Designing a minibinder against Bifidobacterium SecB

The target is preprotein translocase subunit SecB from Bifidobacterium pseudolongum, possibly a single domain of it: MTIEELLNHTRLTNLRMQYEREGMLPFIGSIVPEAEDMELDQAQWKVAAGITDEELNFISGIRLRSDNAFYEVHYSIDYALEGCPAAEVGDELICEFFSRVAFFAVYPYFRASISQQAARIEEPAPLLPIVKAGDVSFNSMNIVRADTGHDSEQSEE

The starting design is a 63-residue minibinder: HSRKKSVRERALEAYEKYKDIWPIEGVFPYIEKKDGEFTLTIAFKLKVEDPDKPIFVELTEKL

Modelled complex:
Amino acid sequence: MTIEELLNHTRLTNLRMQYEREGMLPFIGSIVPEAEDMELDQAQWKVAAGITDEELNFISGIRLRSDNAFYEVHYSIDYALEGCPAAEVGDELICEFFSRVAFFAVYPYFRASISQQAARIEEPAPLLPIVKAGDVSFNSMNIVRADTGHDSEQSEE
Amino acid sequence: HSRKKSVRERALEAYEKYKDIWPIEGVFPYIEKKDGEFTLTIAFKLKVEDPDKPIFVELTEKL
Repeated sequence: MTIEELLNHTRLTNLRMQYEREGMLPFIGSIVPEAEDMELDQAQWKVAAGITDEELNFISGIRLRSDNAFYEVHYSIDYALEGCPAAEVGDELICEFFSRVAFFAVYPYFRASISQQAARIEEPAPLLPIVKAGDVSFNSMNIVRADTGHDSEQSEE
Repeated sequence: HSRKKSVRERALEAYEKYKDIWPIEGVFPYIEKKDGEFTLTIAFKLKVEDPDKPIFVELTEKL
């Protein structure tokens, strides 16, 4: 199955904020542990996916550090899967679909959320990195599948 | 008509309350939003002898 074929079988149905957190880094004392491994002005992206015969969904998030703050936000991105069994949609194709389609659907929401988060702690909105096709590539992710291949006799615990 | 305190004001008040009680090394306020609810947490990093085992004390309130 190609990306073009998957596009014909998918329709965006929901895009919803799941969680956000913003905090001050150098309020008093040393930097917090959550931000110690974050590079300044470099985004850390996360994604996981789930697929059934009826739905392809992603949970995606960004973590970002500025001089005086850190930001985290996660969104759910849901697609209806229509006329295509989940078993025909391989893991590599799911990663390609997120990288080329779903990521660019959610990116403006990350920008808007981070701007509001910065305002709540009275910080200037951080500059998000310029993201172009190919700048961020999601070649692998955690993908959860229902038992559509039906080998439920395997141990599942 | 009460004026809403900023995150910084709340964190400073909490710091002043506990600075003579706890060996505070750092103060880290943060806001979370989940399921439509905002909370403010003020985390205090305590000065400890073993830096590989940090101790945090957190004060959390609903906004």

The site on the target has three parts: a strand from Met17 to Met24, the loop after it, which carries Phe27 and Ile28, and a charged patch from Arg120 to Glu123. The binder lays its first strand along the target's strand and loop, pairing through backbone hydrogen bonds. Its first helix rests on the target's Phe27 and Ile28, and its second strand reaches the target's Arg120. All structures and binding outcomes here are computed, and none has been measured.

Each trial makes one or more replacements in the working design, meaning the best so far, and is compared with it.

The first trial changes binder Arg8 to Ile, Tyr15 to Arg and Val27 to Ser, and much of the predicted affinity is lost. The variant has no reliable pose, so only the old contacts offer clues. In the helix, Arg8 forms salt bridges with the target's Glu122 and Glu123, which Ile cannot do. Tyr15 and the strand residue Val27 both lie against the target's Ile28, and their replacements are more polar. Any of these could be responsible.

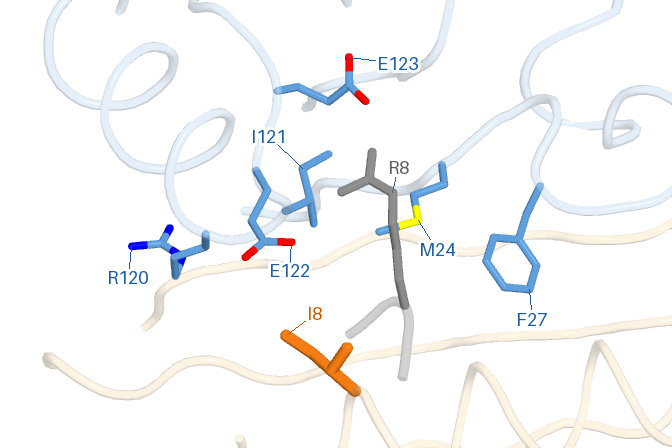
Binder Arg8 to Ile near target Phe27, Glu122 and Glu123, laid onto the earlier pose, with the old side chain gray, the new one orange and target residues blue. In every panel, a dashed line is a polar contact in that particular model; only those that persist from model to model count as bonds in the text.

The next trial combines binder Arg8 to Trp, Leu12 to Ile and Glu32 to Val. The takeaway is that predicted binding deteriorates. Trp has no charge to offer the target's glutamates, Ile reshapes a helix position that touches the target's Phe27, and Val cannot make the hydrogen bond from Glu32 to the target's Tyr19. With the pose uncertain, these effects cannot be separated.

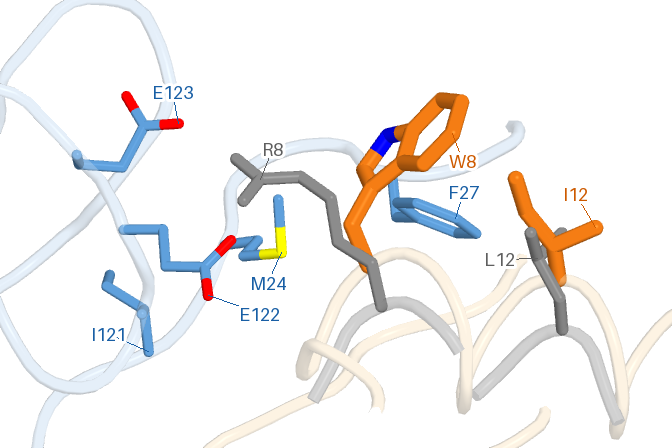
Binder Arg8 to Trp and Leu12 to Ile, with target Met24, Phe27, Glu122 and Glu123.

As a result of binder Arg8 to Asp alone, predicted affinity decreases sharply. No dependable pose emerges, but the position itself clearly matters to the model. Asp would bring a negative charge toward the target's Glu122 and Glu123, and is probably too short to lie across its Met24 and Phe27 as Arg does.

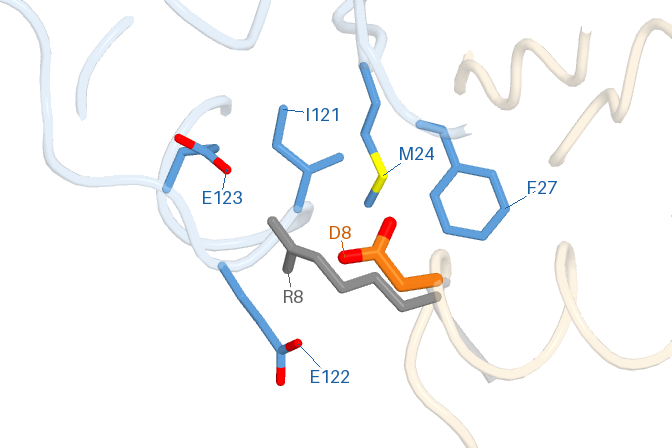
Binder Arg8 to Asp, laid onto the earlier pose, with target Met24, Phe27, Glu122 and Glu123.

With binder Arg8 to Lys, Val27 to Asp and Tyr30 to Glu, the modelled grip loosens greatly. Lys keeps the positive charge, but Asp puts an acid where Val meets the target's hydrophobic Phe27 and Ile28, and Glu removes the ring resting on its Arg21. The complex is unresolved, and whether Lys alone could stand in for Arg stays open.

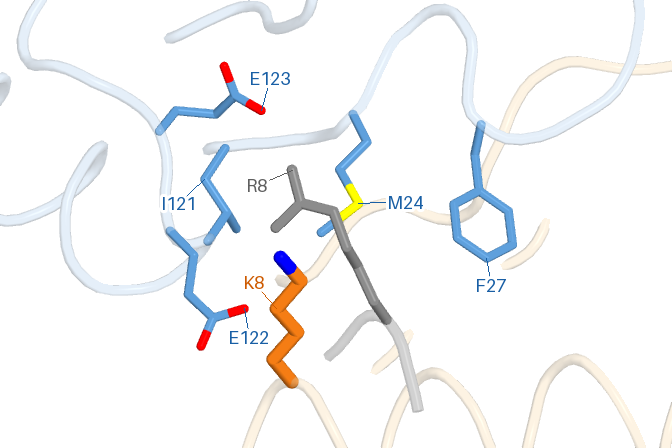
Binder Arg8 to Lys, laid onto the earlier pose, with target Phe27, Glu122 and Glu123.

Binder Val7 to Trp, Tyr15 to Met and Glu32 to Tyr together impair predicted binding. Val7, in the helix, only grazes the target's Met24, Arg120 and Ile121, and Trp may be too big for that space. Met takes an aromatic ring away from the target's Ile28, while Tyr removes the acid beside its Tyr19 and Arg21. There is no trustworthy pose to say which matters.

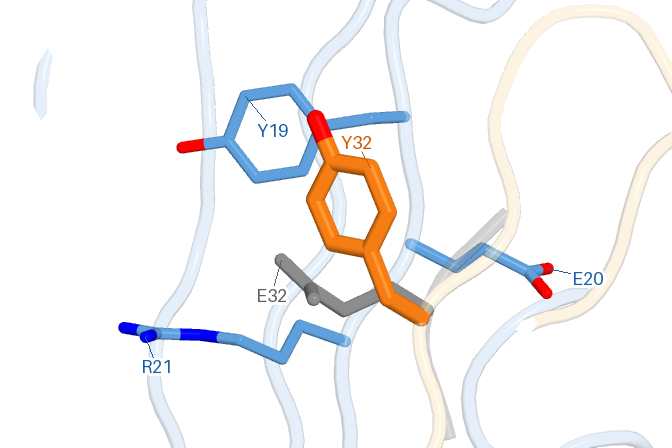
Binder Glu32 to Tyr, with target Tyr19, Glu20 and Arg21.

Changing binder Phe28 to Arg and Lys34 to Met also costs predicted affinity. Both sit in the first strand, Phe28 against the target's Ile31 and Lys34 against its Tyr19. A charge may be unwelcome on the hydrophobic surface that Phe covers, though two replacements and an uncertain placement make that a guess.

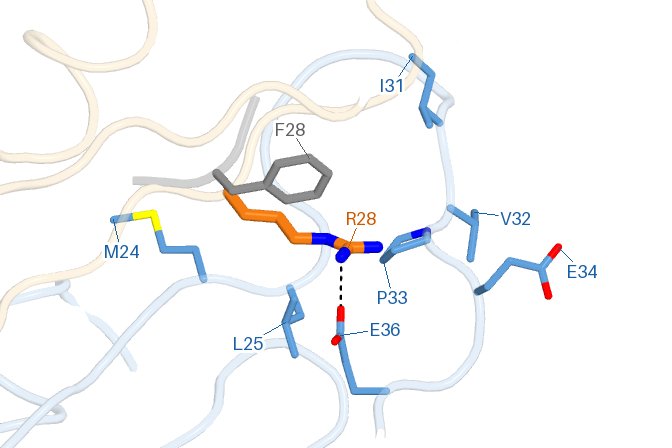
Binder Phe28 to Arg, with target Leu25, Ile31 and Val32.

For binder Glu32 to Arg on its own, predicted binding deteriorates badly, and the model cannot settle on a pose. Glu32 hydrogen bonds to the target's Tyr19 and lies against its Arg21. Reversing the charge would put two arginines side by side. An acid seems to suit this spot, which would also fit the trials containing Val and Tyr here.

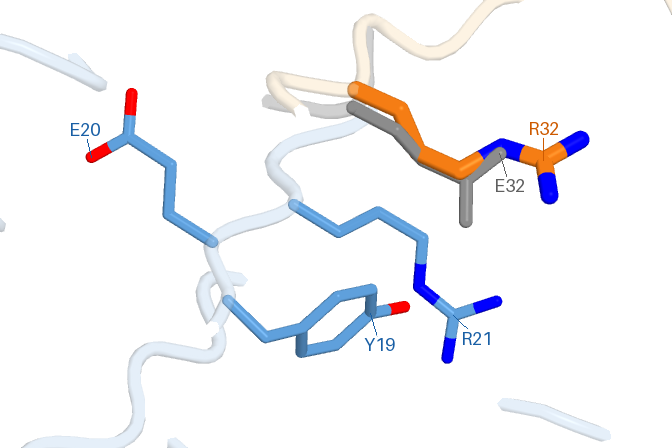
Binder Glu32 to Arg, with target Tyr19 and Arg21.

With binder Gly26 to Ala and Val27 to Trp, predicted affinity roughly holds. Gly26, in the first strand, hardly meets the target, whereas Ala reaches its Ile31. Trp27 trades contact with the target's Phe27 and Ile28 for Pro26, and the backbone hydrogen bond moves from the target's Ile28 to Gly29. Binder Phe28 gains the target's Gly23, but binder Arg8, Ala11 and Pro29 all lose its Phe27. Gains and losses appear to cancel, and the starting sequence remains the working design.

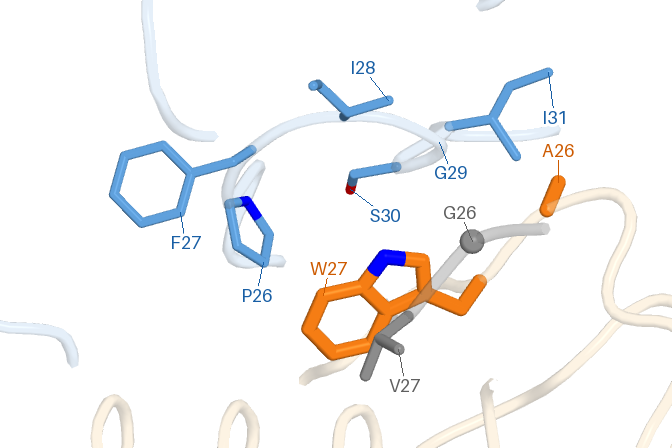
Binder Val27 to Trp and Gly26 to Ala, with target Pro26, Phe27, Ile28, Gly29 and Ile31.

The variant with binder Ile31 to Met, Phe38 to Trp and Lys45 to Arg has a looser predicted grip. Ile31 pairs through its backbone with the target's Glu22, and Met is generally less inclined to form a strand. In the second strand, Trp enlarges the ring against the target's Arg120, while Lys45 has no lasting target contact to lose. The pose is too uncertain to identify a cause.

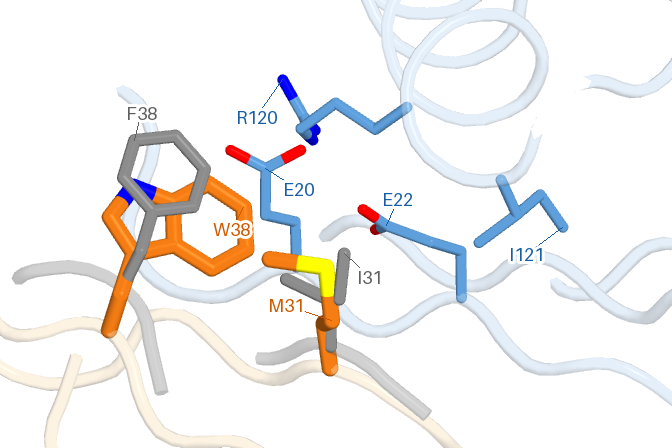
Binder Ile31 to Met and Phe38 to Trp, with target Glu20, Glu22 and Arg120.

Binder Phe38 to Pro hardly moves predicted binding. Pro gives up the contact with the target's Arg120, and binder Glu32 stops packing against the target's Arg21. Since this costs so little, the Phe ring probably contributes little. The replacement is not kept.

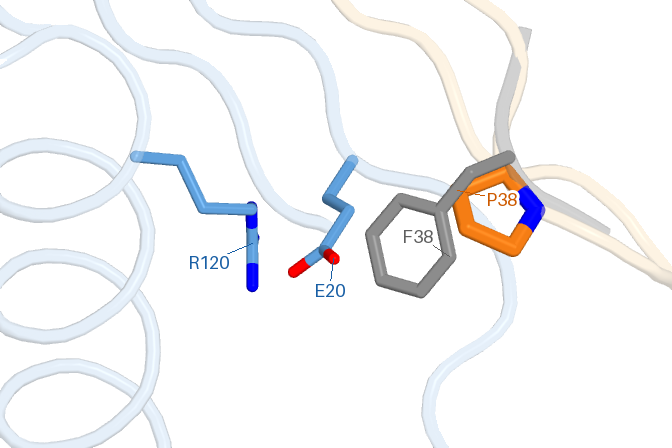
Binder Phe38 to Pro, with target Glu20 and Arg120.

As a result of binder Phe38 to Arg and Thr39 to Ser, predicted affinity is gained. Arg38 still lies against the target's Arg120 and adds a salt bridge to its Glu20, which seems to outweigh having two positive charges close together. Neither Thr nor Ser at 39 touches the target consistently, so the salt bridge is the likelier explanation, although Arg38 is not tested alone. Both replacements enter the working design.

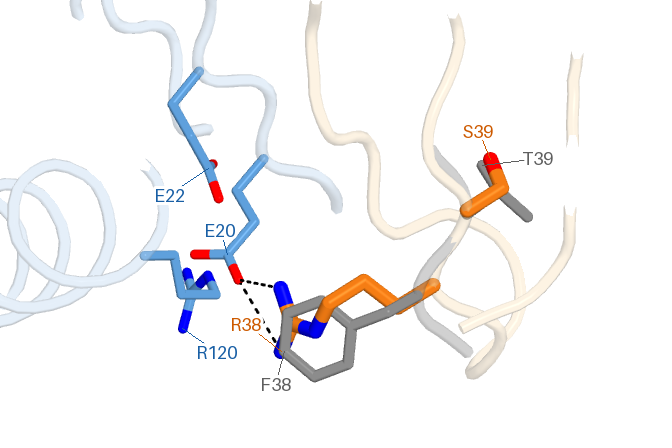
Binder Phe38 to Arg and Thr39 to Ser, with target Glu20, Glu22 and Arg120.

Next come binder Ala11 to Tyr, Pro29 to Arg and Phe56 to Tyr, and predicted binding deteriorates steeply. Ala11 in the helix and Pro29 in the first strand both touch the target's Phe27, so Tyr might crowd that ring while Arg brings a charge to it. Phe56, in the third strand, meets the target's Pro33 and would gain a hydroxyl. No convincing pose is available to check these ideas.

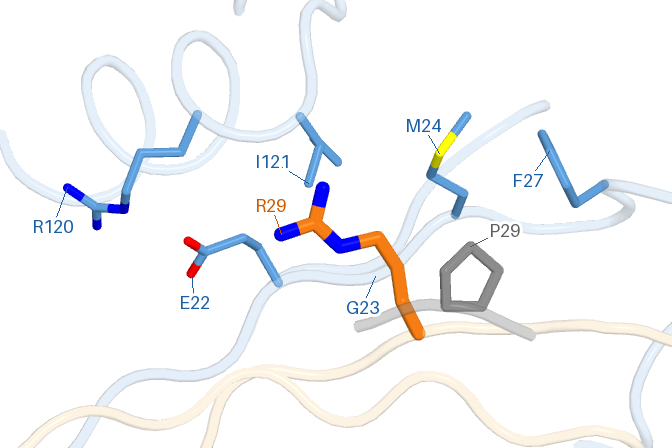
Binder Pro29 to Arg, laid onto the earlier pose, with target Met24, Phe27 and Ile121.

With binder Tyr15 to Asn, Glu25 to Tyr and Glu32 to Arg, predicted affinity falls a long way and the placement becomes unreliable. Asn offers the target's Ile28 little hydrophobic surface, and Glu25, in the first strand, only brushes the target's loop from Ile28 to Ser30. Arg32 has already brought a large predicted loss by itself, so little can be learned about the other two.

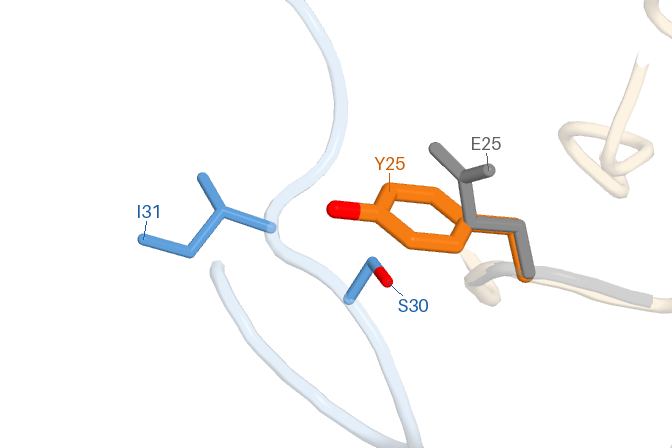
Binder Glu25 to Tyr, laid onto the earlier pose, with target Ser30 and Ile31.

The modelled grip of the binder Pro29 to Gln variant loosens. Gln keeps both the backbone hydrogen bond and the packing with the target's Met24, but loses the target's Phe27, as does binder Arg8. Strand pairing alone is apparently not enough, and the position seems to need a nonpolar side chain that reaches the ring.

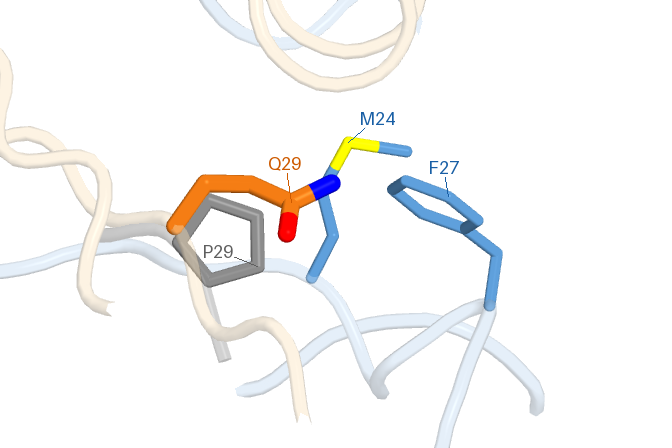
Binder Pro29 to Gln, with target Met24 and Phe27.

Binder Val7 to Pro improves predicted binding. In the current working design Val7 rests on the target's Met24, whereas Pro only skims Met24 and Arg120, so the contacts do not explain the gain. Proline is often comfortable in the first turn of a helix, and it may steady the backbone next to binder Arg8. Pro7 is carried forward.

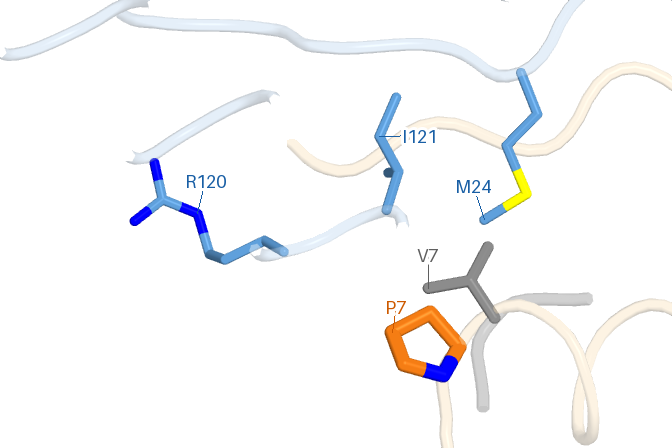
Binder Val7 to Pro, with target Met24, Arg120 and Ile121.

As a result of binder Phe28 to Tyr, Pro29 to Phe and Lys34 to Glu, affinity is predicted to rise. Phe29 keeps the backbone bond to the target's Met24, still covers Met24 and Phe27, and now reaches Ile121. Phe28 had by this point been touching the target's Gly23, Met24, Leu25, Val32 and Phe70; Tyr keeps Leu25 and Val32 and adds Pro26. Glu34 lies on the target's Tyr19 as Lys did.

The neighbors adjust too. Binder Arg8 shifts its packing from the target's Met24 to Glu122, binder Val27 exchanges packing on the target's Phe27 for a backbone hydrogen bond to it, and binder Glu32 packs on the target's Arg21. A better filled hydrophobic patch is a plausible reason for the gain, but no single replacement can claim it. All three join the working design.

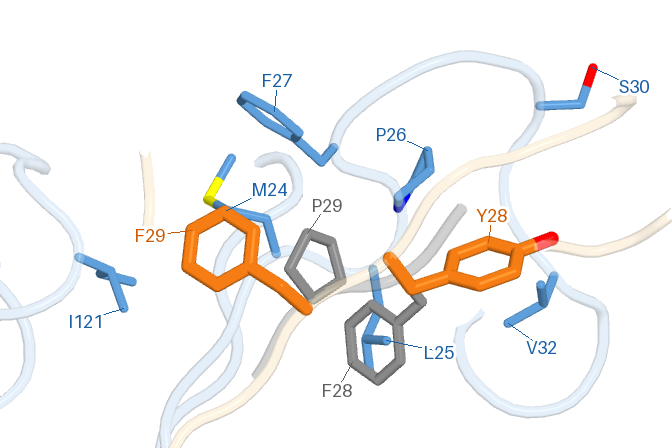
Binder Phe28 to Tyr and Pro29 to Phe, with target Met24, Leu25, Pro26, Phe27, Val32 and Ile121.

Binder Tyr15 to Pro, Phe29 to Asn and Glu32 to Gln bring a large loss of predicted affinity. Pro this far into a helix may distort it, besides removing the ring from the target's Ile28. Asn is small and polar for the patch formed by the target's Met24, Phe27 and Ile121, and Gln drops the charge beside its Arg21. Lacking a firm pose, these remain suspects.

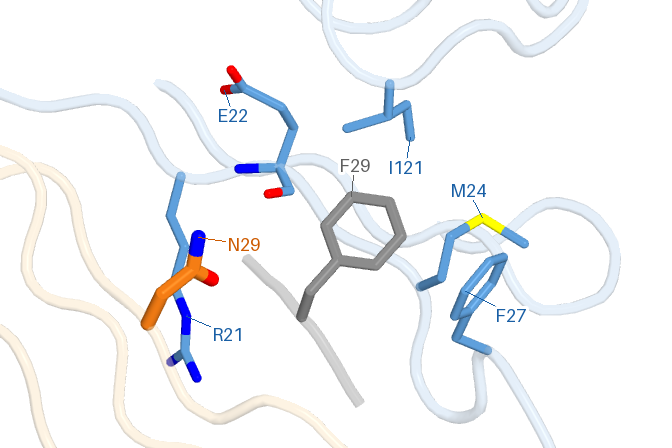
Binder Phe29 to Asn, laid onto the earlier pose, with target Met24, Phe27 and Ile121.

For binder Arg8 to Tyr with Lys33 to Asn, predicted binding deteriorates greatly. Tyr8 still touches the target's Phe27, but loses the salt bridge to Glu123, the packing on Glu122 and the hydrogen bond to the backbone of Ile121. Asn33, in the first strand, stays paired with the target's Glu20 but no longer reaches its Met17. Binder Val27 regains packing on the target's Phe27, while binder Ser6, Tyr28 and Ile31 lose the target's Glu122, Pro26 and Arg120, respectively. Losing Arg8 probably matters, given the earlier trials, though Asn33 may share the cost.

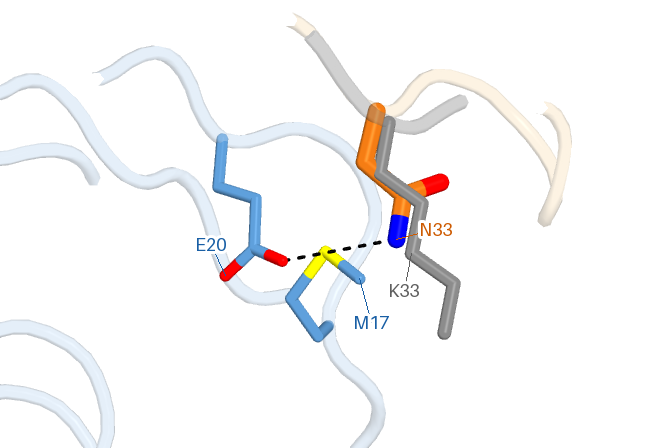
Binder Lys33 to Asn, with target Met17 and Glu20.

The best design overall carries Val7 to Pro, Phe28 to Tyr, Pro29 to Phe, Lys34 to Glu, Phe38 to Arg and Thr39 to Ser. It is predicted to bind far better than the start, with a confidently modelled interface: HSRKKSPRERALEAYEKYKDIWPIEGVYFYIEKEDGERSLTIAFKLKVEDPDKPIFVELTEKL

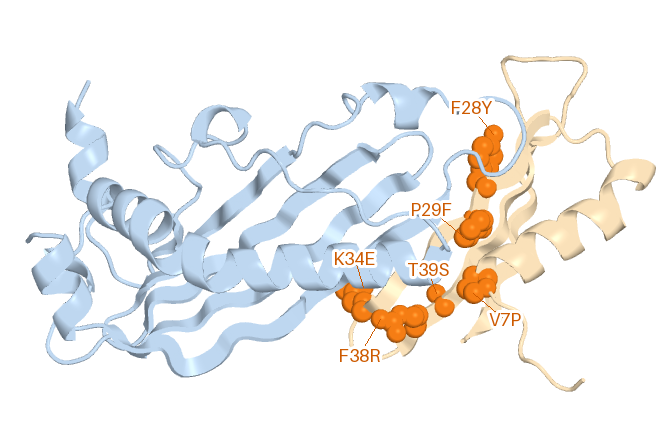
The whole final complex, with the target pale blue, the binder pale orange and the side chains that differ from the start as orange spheres.

For this target, the predictions favor a binder strand paired with the backbone at the target's Glu20, Glu22, Met24, Phe27 and Ile28, with hydrophobic side chains covering the loop. Binder position 29 suits a nonpolar residue that reaches the target's Phe27, with Phe in the best design and an aromatic beside it at 28. Binder Ala11, Leu12, Tyr15 and Val27 complete the cover over the target's Phe27 and Ile28, though none is tested alone. Pro is favored at binder position 7, near the start of the helix.

Around that core, the predictions favor matched charges: binder Arg8 facing the target's Glu122 and Glu123, binder Glu32 beside the target's Tyr19 and Arg21, and probably binder Arg38 reaching the target's Glu20. They argue most clearly against reversing the charge at binder position 8 or 32 and against a polar side chain at 29. Every variant that gives up Arg8, Tyr15 or Glu32 is predicted to bind less well, though most carry other replacements too.